# Side-chain recognition between a minibinder and Naegleria profilin

The target is profilin from Naegleria, a member of a family of small actin-binding proteins.

Target sequence: MSWTPFVDSQFVAPSNGLIQKGLIMGRDGTVWGVSDGWAVTAQEAKNLAGQVANPSSVPASGITLGGVKYMGLVADEENFQGFSSSKKQGVSGVVLKSAVIIGLFGEPHKNPNAYSFLKGVADSLVNAGTLQ

Starting sequence of the 90-residue minibinder: MSRRLRRALRRALREGTPGFVLVPNNREARDEAIDEVVRAFSRRYDTVTVTRFDEEDFELFNVIGHDDETGKSLIFHIIVGDPDIDTSFF

Co-folded model of the target and the binder:
């Protein structure tokens, strides 16, 4: 039904504080699951799905999730990164054929830390046949 | 300042990986850096876009080059602010 328990059990809890909030959505921008307390709107998710399909839009426009605008740092067909200096928080995403998985992180962690963890989660889900 | 920019820019273009430079918080230094990166990217890419993000302590300019044939893009960051700004988020 909802992927929210899965986000909590696979993205957030195993990260030992690295990933503060998680989001998984379909490539069409449908939210499958999102951490409690992360107010990601349907429009934000739809916009992000469009950015995943056009990665240069990330450094051009930034990423908005949960009402926070993140500077767009990197994006390609496989991942994207954003950061808010004022919030001292970032978002890191891994792009899969079937879905996009996203994690919110903060100090003392950095985008490479968050990406490495989320990539590991994504790889496990693909290997198990849960995602593609 | 100019040497650092050219070195970082050459590396980014050669490797096809994002790069960045920190420049002083003055209009001449900012505009010179943007112009140099845009000029270099314009020789290499079909489309060059410059976007700006305002943060509390600095401005970030993203220079984005897009190659229509390959569909690939490269980004170069110009951070405008004081030299003690923490850039470790890159």
């Amino acid at each position: 039904m909802s992927w929210t328990p899965f986000v909590d059990s696979q993205f957030v809890a195993p990260s030992n504080g690295l990933i503060q909030k998680g989001l998984i959505m379909g490539r069409d921008g449908t939210v499958w699951g999102v951490s409690d307390g992360w107010a990601v709107t349907a429009q934000e998710a739809k916009n992000l799905a469009g950015q995943v399909a056009n990665p240069s839009s990330v450094p051009a426009s930034g990423i908005t999730l949960g009402g926070v605008k993140y500077m767009g740092l990197v994006a390609d067909e496989e991942n994207f990164q954003g950061f808010s200096s004022s919030k001292k928080q970032g978002v890191s995403g891994v792009v899969l054929k079937s879905a996009v998985i996203i994690g919110l992180f903060g100090e003392p962690h950095k985008n490479p830390n968050a990406y490495s963890f989320l990539k590991g989660v994504a790889d496990s889900l693909v290997n198990a046949g849960t995602l593609q | 300042m100019s040497r650092r920019l050219r070195r970082a820019l050459r590396r980014a273009l050669r490797e096809g990986t994002p790069g960045f430079v920190l420049v002083p918080n003055n209009r001449e230094a900012r505009d010179e850096a943007i112009d140099e990166v845009v000029r270099a990217f314009s020789r290499r890419y079909d489309t060059v876009t410059v976007t700006r993000f305002d943060e509390e302590d600095f401005e970030l300019f993203n220079v984005i080059g897009h190659d229509d044939e390959t569909g690939k893009s490269l980004i170069f960051h110009i951070i405008v602010g004081d030299p003690d700004i923490d850039t470790s988020f890159f």

The site on profilin spans a short helical stretch that includes S56, P59 and A60, strands bearing M71, L73 and F83, and a loop containing S85. It offers nonpolar side chains interspersed with backbone groups available for hydrogen bonding. The starting binder covers it with three strands and its C-terminal tail.

All structures and effects described here are computed predictions, and none is measured. Each candidate is made from the running best, initially the starting design, and compared with it.

## F53T and L60F

The F53T/L60F variant is predicted to be a far worse binder of profilin than the running best. Before the change, binder F53 lies against target P59, S61, G62, K69 and M71, while binder L60, on the adjacent strand, also meets M71. The candidate has no reliably modelled pose, so its new contacts are unknown. Threonine may leave the broad aromatic footprint unfilled, or phenylalanine may crowd the methionine, but the two effects cannot be separated. Neither substitution is kept.

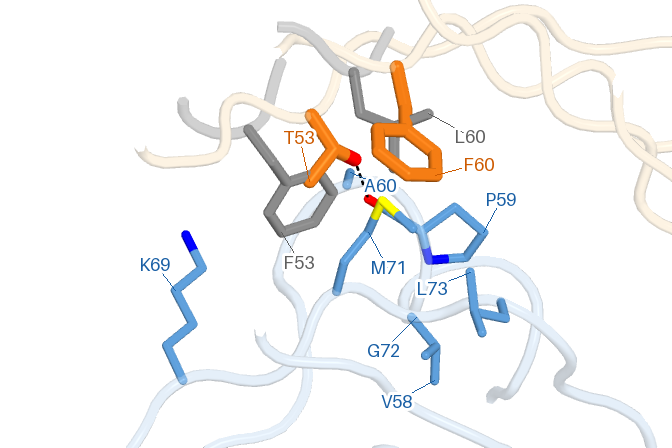
Binder substitutions F53T and L60F near target P59, K69 and M71, with old side chains in gray, new ones in orange and target residues in blue. Only one of the repeated predictions is pictured each time, with dashes for its possible hydrogen bonds; some don't hold up in repeat predictions, and the text doesn't count them.

## H77N

There is reason to expect that H77N makes binding to the target far weaker. Binder H77, a strand residue, rests on target L73 and forms a hydrogen bond to its backbone. With asparagine, the complex cannot be placed with confidence. Asparagine can also form hydrogen bonds, but it is shorter and lacks a ring, so lost reach or packing surface is a plausible cause. Histidine stays.

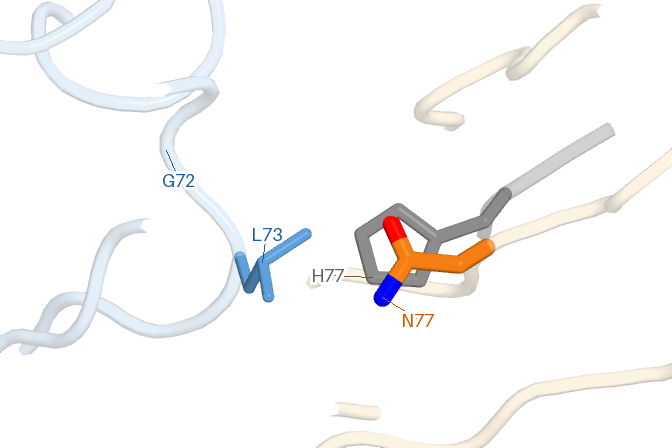
Binder substitution H77N beside target G72 and L73.

## S73I

The predicted affinity with S73I shows a large improvement over the running best. Binder S73, on the same strand as H77, only grazes target S56. Isoleucine settles against both S56 and P59 of the target helix, and nearby binder I75 gains a contact with target V74. The likely benefit is that a branched hydrocarbon covers the proline ring, which the small, polar serine does not reach. This candidate becomes the running best.

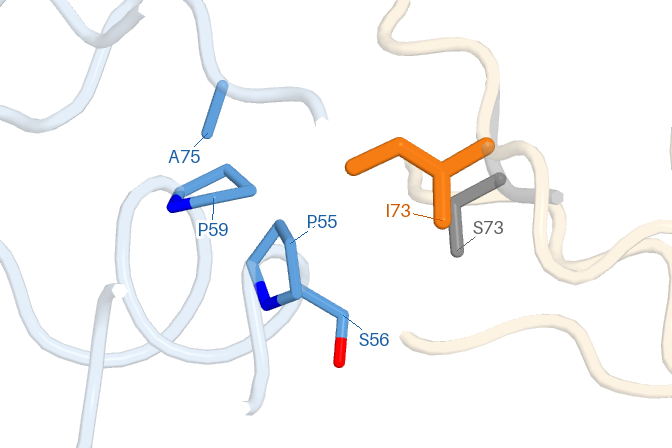
Binder substitution S73I with target P55, S56, P59 and A75.

## I73F

Should I73F be made, recognition of the target is expected to continue essentially unaltered. Phenylalanine keeps the contact with target S56 but exchanges P59 for P55, and binder I75 no longer meets target V74. Covering one proline appears to be worth about as much as covering the other, which suggests that nonpolar character matters more here than exact shape. Isoleucine is retained.

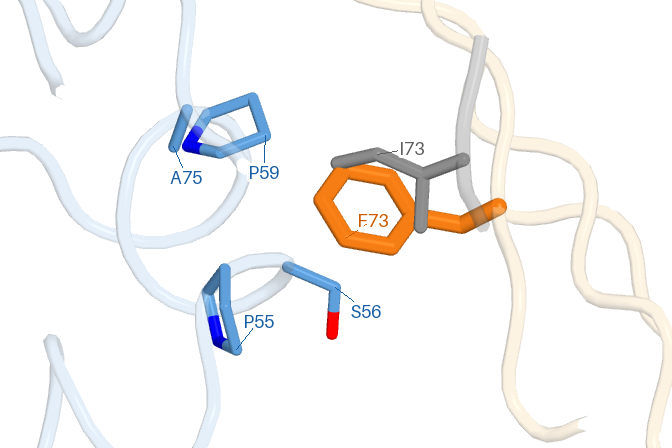
Binder substitution I73F with target P55, S56, P59 and A75.

## S88Y

The S88Y variant is modelled as about as good a binder as the running best. In the binder's tail, S88 forms a hydrogen bond to target K110. Tyrosine instead bonds to target E107 and lies against E107 and F83, while the tail's contact with target L73 passes from binder F90 to F89. The tail seems to trade one set of interactions for another of similar value. The substitution is not carried forward.

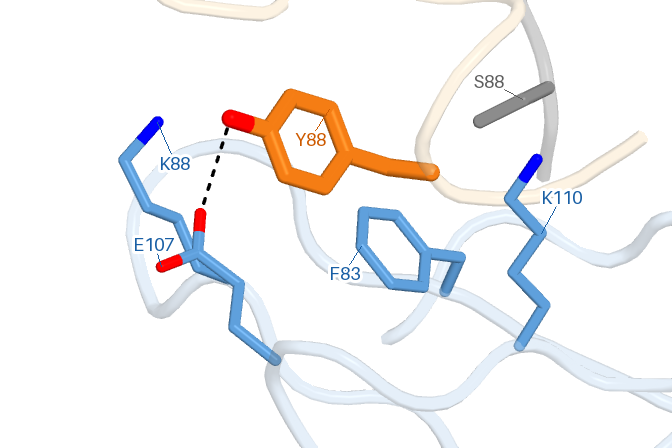
Binder substitution S88Y near target F83, E107 and K110, with the old binder laid onto the new pose.

## F53S and N62L

Together, F53S and N62L can be expected to make binding far weaker. In the running best, binder F53 spans the surface between target P59 and M71, and binder N62 forms hydrogen bonds to the backbone of target P59 and G72. No dependable pose emerges for the candidate. Serine offers little of the ring's surface, and a leucine side chain cannot form hydrogen bonds, so either change could be responsible. Both are set aside.

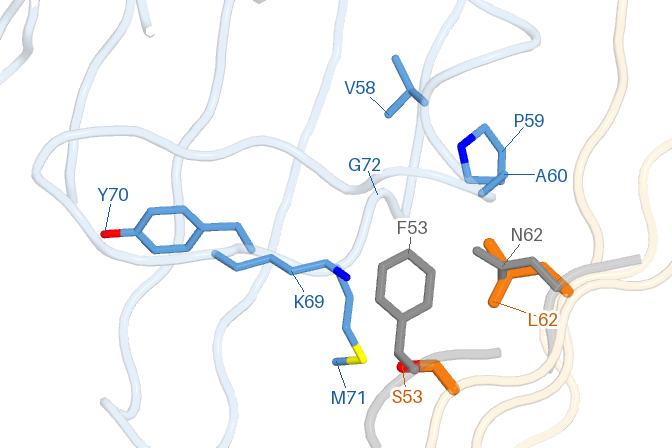
Binder substitutions F53S and N62L among target P59, K69, M71 and G72.

## H77R and F89E

For H77R with F89E, computed affinity declines steeply from the running best. Arginine preserves the histidine's packing and backbone hydrogen bond with target L73. Binder F89 lies on target M71 and F83, whereas glutamate leaves M71, meets F83 and K110, and bonds to N111.

Elsewhere, binder F90 reaches target M71, and binder E55 exchanges a hydrogen bond to target S85 for one to the S86 backbone. Binder N62 and I75 lose their packing against target P59 and V74, respectively. A charge beside a nonpolar patch may be costly, although arginine could share the blame. The running best stands.

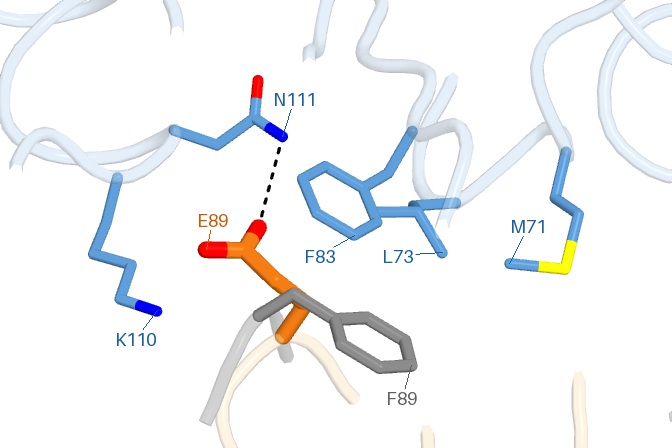
Binder substitution F89E with target M71, F83, K110 and N111.

## I73E

Should I73E be made, recognition of profilin is predicted to deteriorate sharply. Glutamate still touches target S56 but gives up the isoleucine's contact with P59. Binder I75 parts from target V74, and binder F89 gains target L73.

The V74 contact also disappears with I73F at no evident cost, so it is an unlikely explanation. A more consistent reading is that binder position 73 needs to cover a proline with nonpolar surface, as isoleucine and phenylalanine do and serine and glutamate do not. Isoleucine remains.

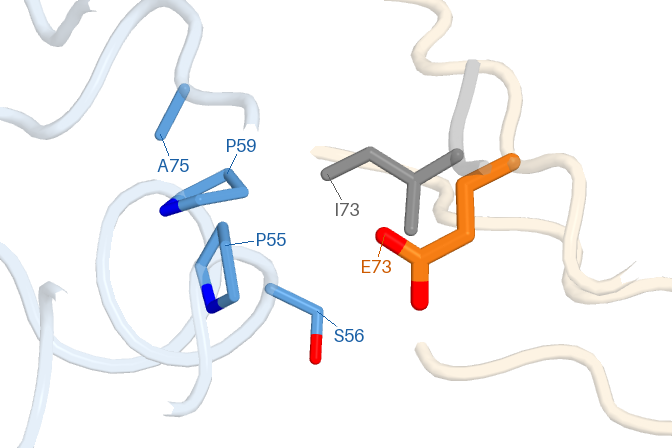
Binder substitution I73E with target P55, S56, P59 and A75.

## E55F and N62W

The E55F/N62W variant is computed to be a much poorer binder than the running best. Binder E55 rests against target M71 and S85 and forms hydrogen bonds with the serine, while binder N62 engages the backbone of target P59 and G72. The candidate's placement is too uncertain to assign contacts. Both substitutions put bulky rings where polar groups have specific partners, so lost bonds and crowding are reasonable suspects. Neither is adopted.

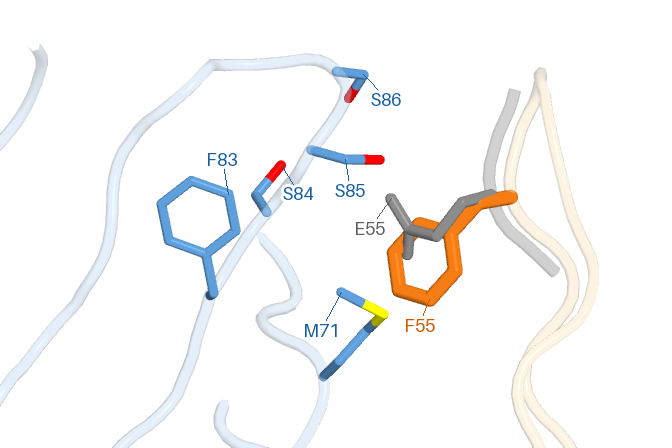
Binder substitution E55F near target M71, S85 and S86, with the variant laid onto the earlier design's pose.

## E55R and F58Q

There is reason to expect that E55R with F58Q greatly weakens binding. Binder E55 and F58 sit on neighboring strands, facing target M71 and the S85 loop. The prediction does not settle on a trustworthy arrangement for their replacements. Arginine reverses the glutamate's charge and cannot accept hydrogen bonds as it does, while glutamine removes an aromatic partner of the methionine. The share of each is unresolved, and both are dropped.

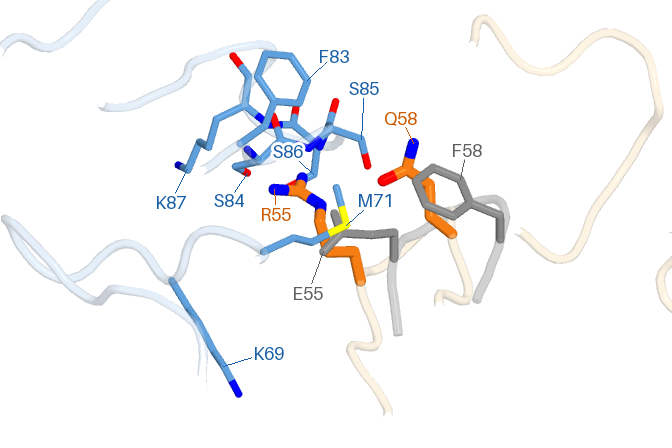
Binder substitutions E55R and F58Q near target M71, S85 and K87, with the variant laid onto the earlier design's pose.

## F53I and F90P

With F53I and F90P, predicted affinity falls far below that of the running best. The original rings serve different parts of the site, binder F53 around target P59 and M71, and binder F90 at target L73. Without a credible pose, the new contacts cannot be read. Isoleucine may fit poorly in the space of a flat ring, and proline may restrict the tail, but this pair isolates neither effect. Both phenylalanines stay.

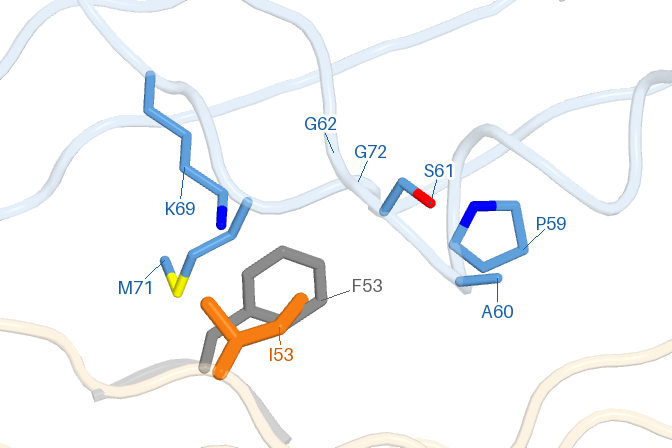
Binder substitution F53I near target P59, K69 and M71, with the variant laid onto the earlier design's pose.

## T51A and F89L

Should T51A and F89L be made, recognition of the target is expected to improve. On its strand, binder T51 touches target A60 and forms a hydrogen bond to the P59 backbone; alanine keeps only the A60 contact. In the tail, leucine retains the phenylalanine's contact with target F83 but not with M71. Binder S88 also loses its bond to target K110.

These losses do not explain the gain. Smaller side chains might let the surfaces settle together more comfortably, but neither substitution can be credited alone. Both enter the running best.

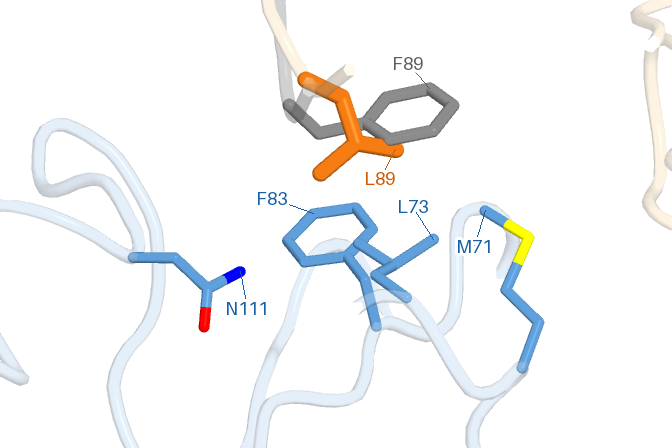
Binder substitution F89L with target M71, L73, F83 and N111.

## I64M

The I64M variant is predicted to be a worse binder than the running best. At this strand position, isoleucine and methionine both lie against target P59 and A60, so the contacts alone give no reason for the difference. The branched isoleucine may present a firmer surface to the helix, whereas methionine has more flexibility to lose on binding. Isoleucine is kept.

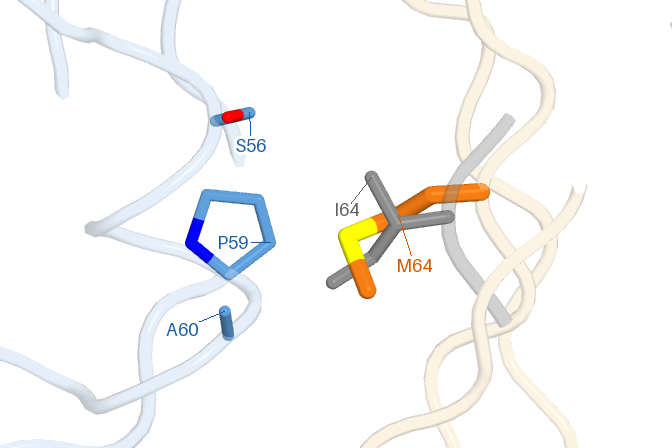
Binder substitution I64M beside target S56, P59 and A60.

## A51G

A51G can be expected to make binding to the target stronger. Alanine rests on target A60, whereas glycine only brushes P59 and A60. Binder H77 also loses its hydrogen bond to the backbone of target L73, which suggests that this bond is dispensable. No new contact accounts for the result. Removing the methyl group may ease the approach of the target helix or let the binder strand adjust. Glycine is carried forward.

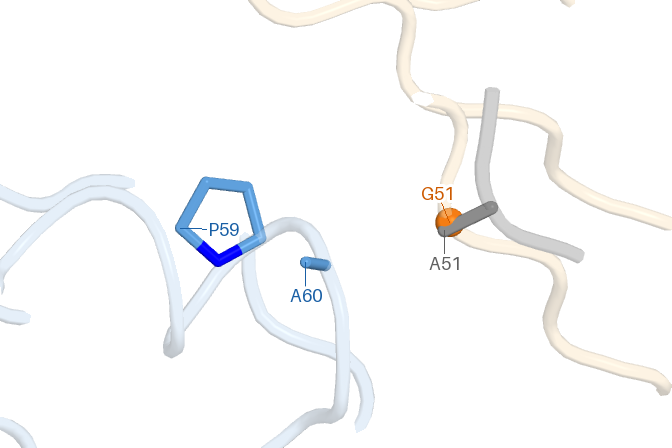
Binder substitution A51G opposite target P59 and A60.

## G51W

Modelled affinity with G51W shows a large decline from the running best. Tryptophan restores packing against target A60, which glycine scarcely reaches, so added contact is not necessarily useful. Taken with the preference for glycine over alanine, the result suggests that bulk here interferes with the seating of the target helix. The running best keeps glycine.

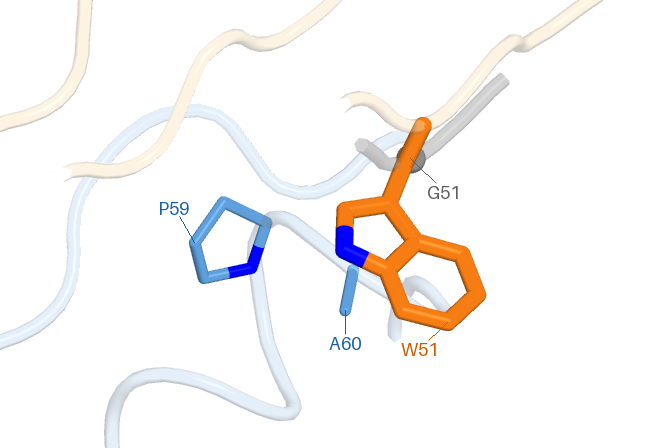
Binder substitution G51W opposite target P59 and A60.

## F53I

Should F53I be made alone, recognition is predicted to deteriorate severely. Phenylalanine bridges target P59, S61 and G62 on one side and K69 and M71 on the other, while the isoleucine variant yields no convincing pose. This substitution is thus sufficient for a large predicted loss without F90P, whose own effect remains unknown. Since isoleucine is also hydrophobic, the ring's reach and flat shape probably matter, a view consistent with the threonine and serine candidates. Binder F53 stays.

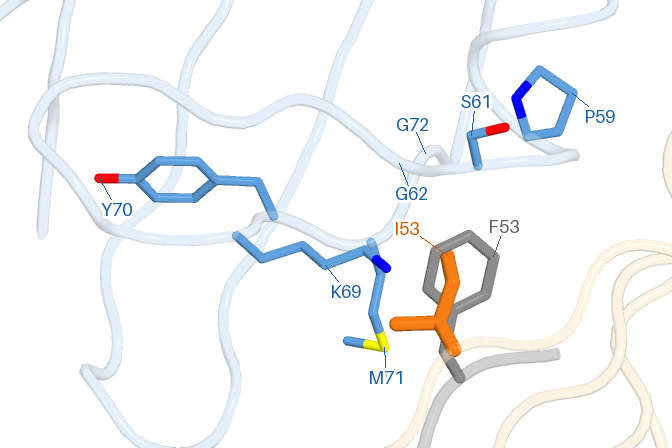
Binder substitution F53I among target P59, S61, G62, K69 and M71.

## T49V

The T49V variant is predicted to bind profilin about as well as the running best. Threonine and valine are similar in size, and at this strand position each makes only glancing contact with target A60. Exchanging a hydroxyl for a methyl group probably matters little at the rim of the interface. Threonine is retained.

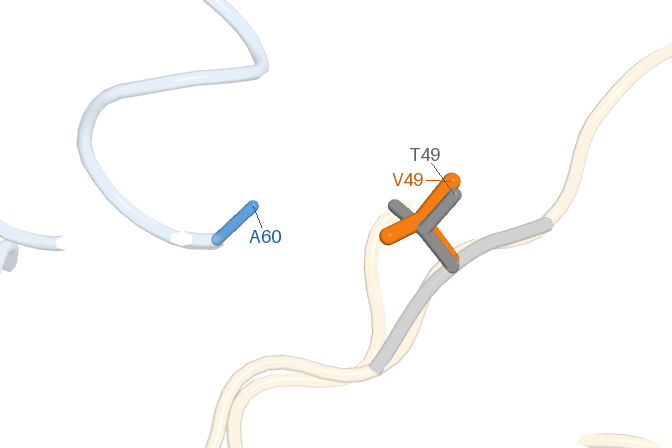
Binder substitution T49V near target A60.

## The resulting design

The best design in the series carries T51G, S73I and F89L relative to the start. It is predicted to bind far better than the starting design, and its interface is modelled with confidence.

Final sequence: MSRRLRRALRRALREGTPGFVLVPNNREARDEAIDEVVRAFSRRYDTVTVGRFDEEDFELFNVIGHDDETGKILIFHIIVGDPDIDTSLF

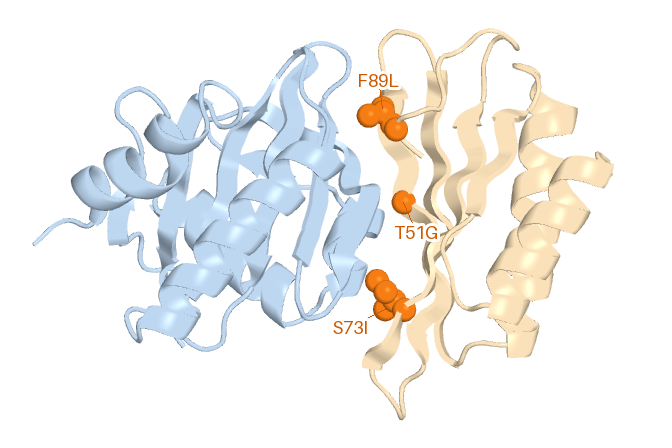
The whole final complex, with the target in pale blue, the binder in pale orange and the positions of T51G, S73I and F89L as orange spheres.

## What this profilin asks of a binder

The predictions favor nonpolar cover over target P59, M71, L73 and F83. Binder F53 is the clearest anchor, with F58 and L60 joining it around target M71. Against the target helix, they favor isoleucine over methionine at binder position 64, a sizeable hydrophobic residue such as isoleucine or phenylalanine at 73, and glycine at 51. Binder I75 adds to the cover of target P59, while binder H77, L89 and F90 gather around target L73, with L89 also reaching target F83.

The favored designs also keep polar side chains where the target offers hydrogen bonds: binder N62 at the backbone of target P59 and G72, and binder E55 at target S85. These two are changed only in paired substitutions, so their individual importance is inferred. Binder positions 49 and 88 tolerate the replacements tried.

The predictions argue against removing the ring at binder position 53, shortening H77 to asparagine, placing serine or glutamate at 73, or adding bulk at 51. Overall, they favor side chains that match the local shape and polarity of the target over those that merely add contact.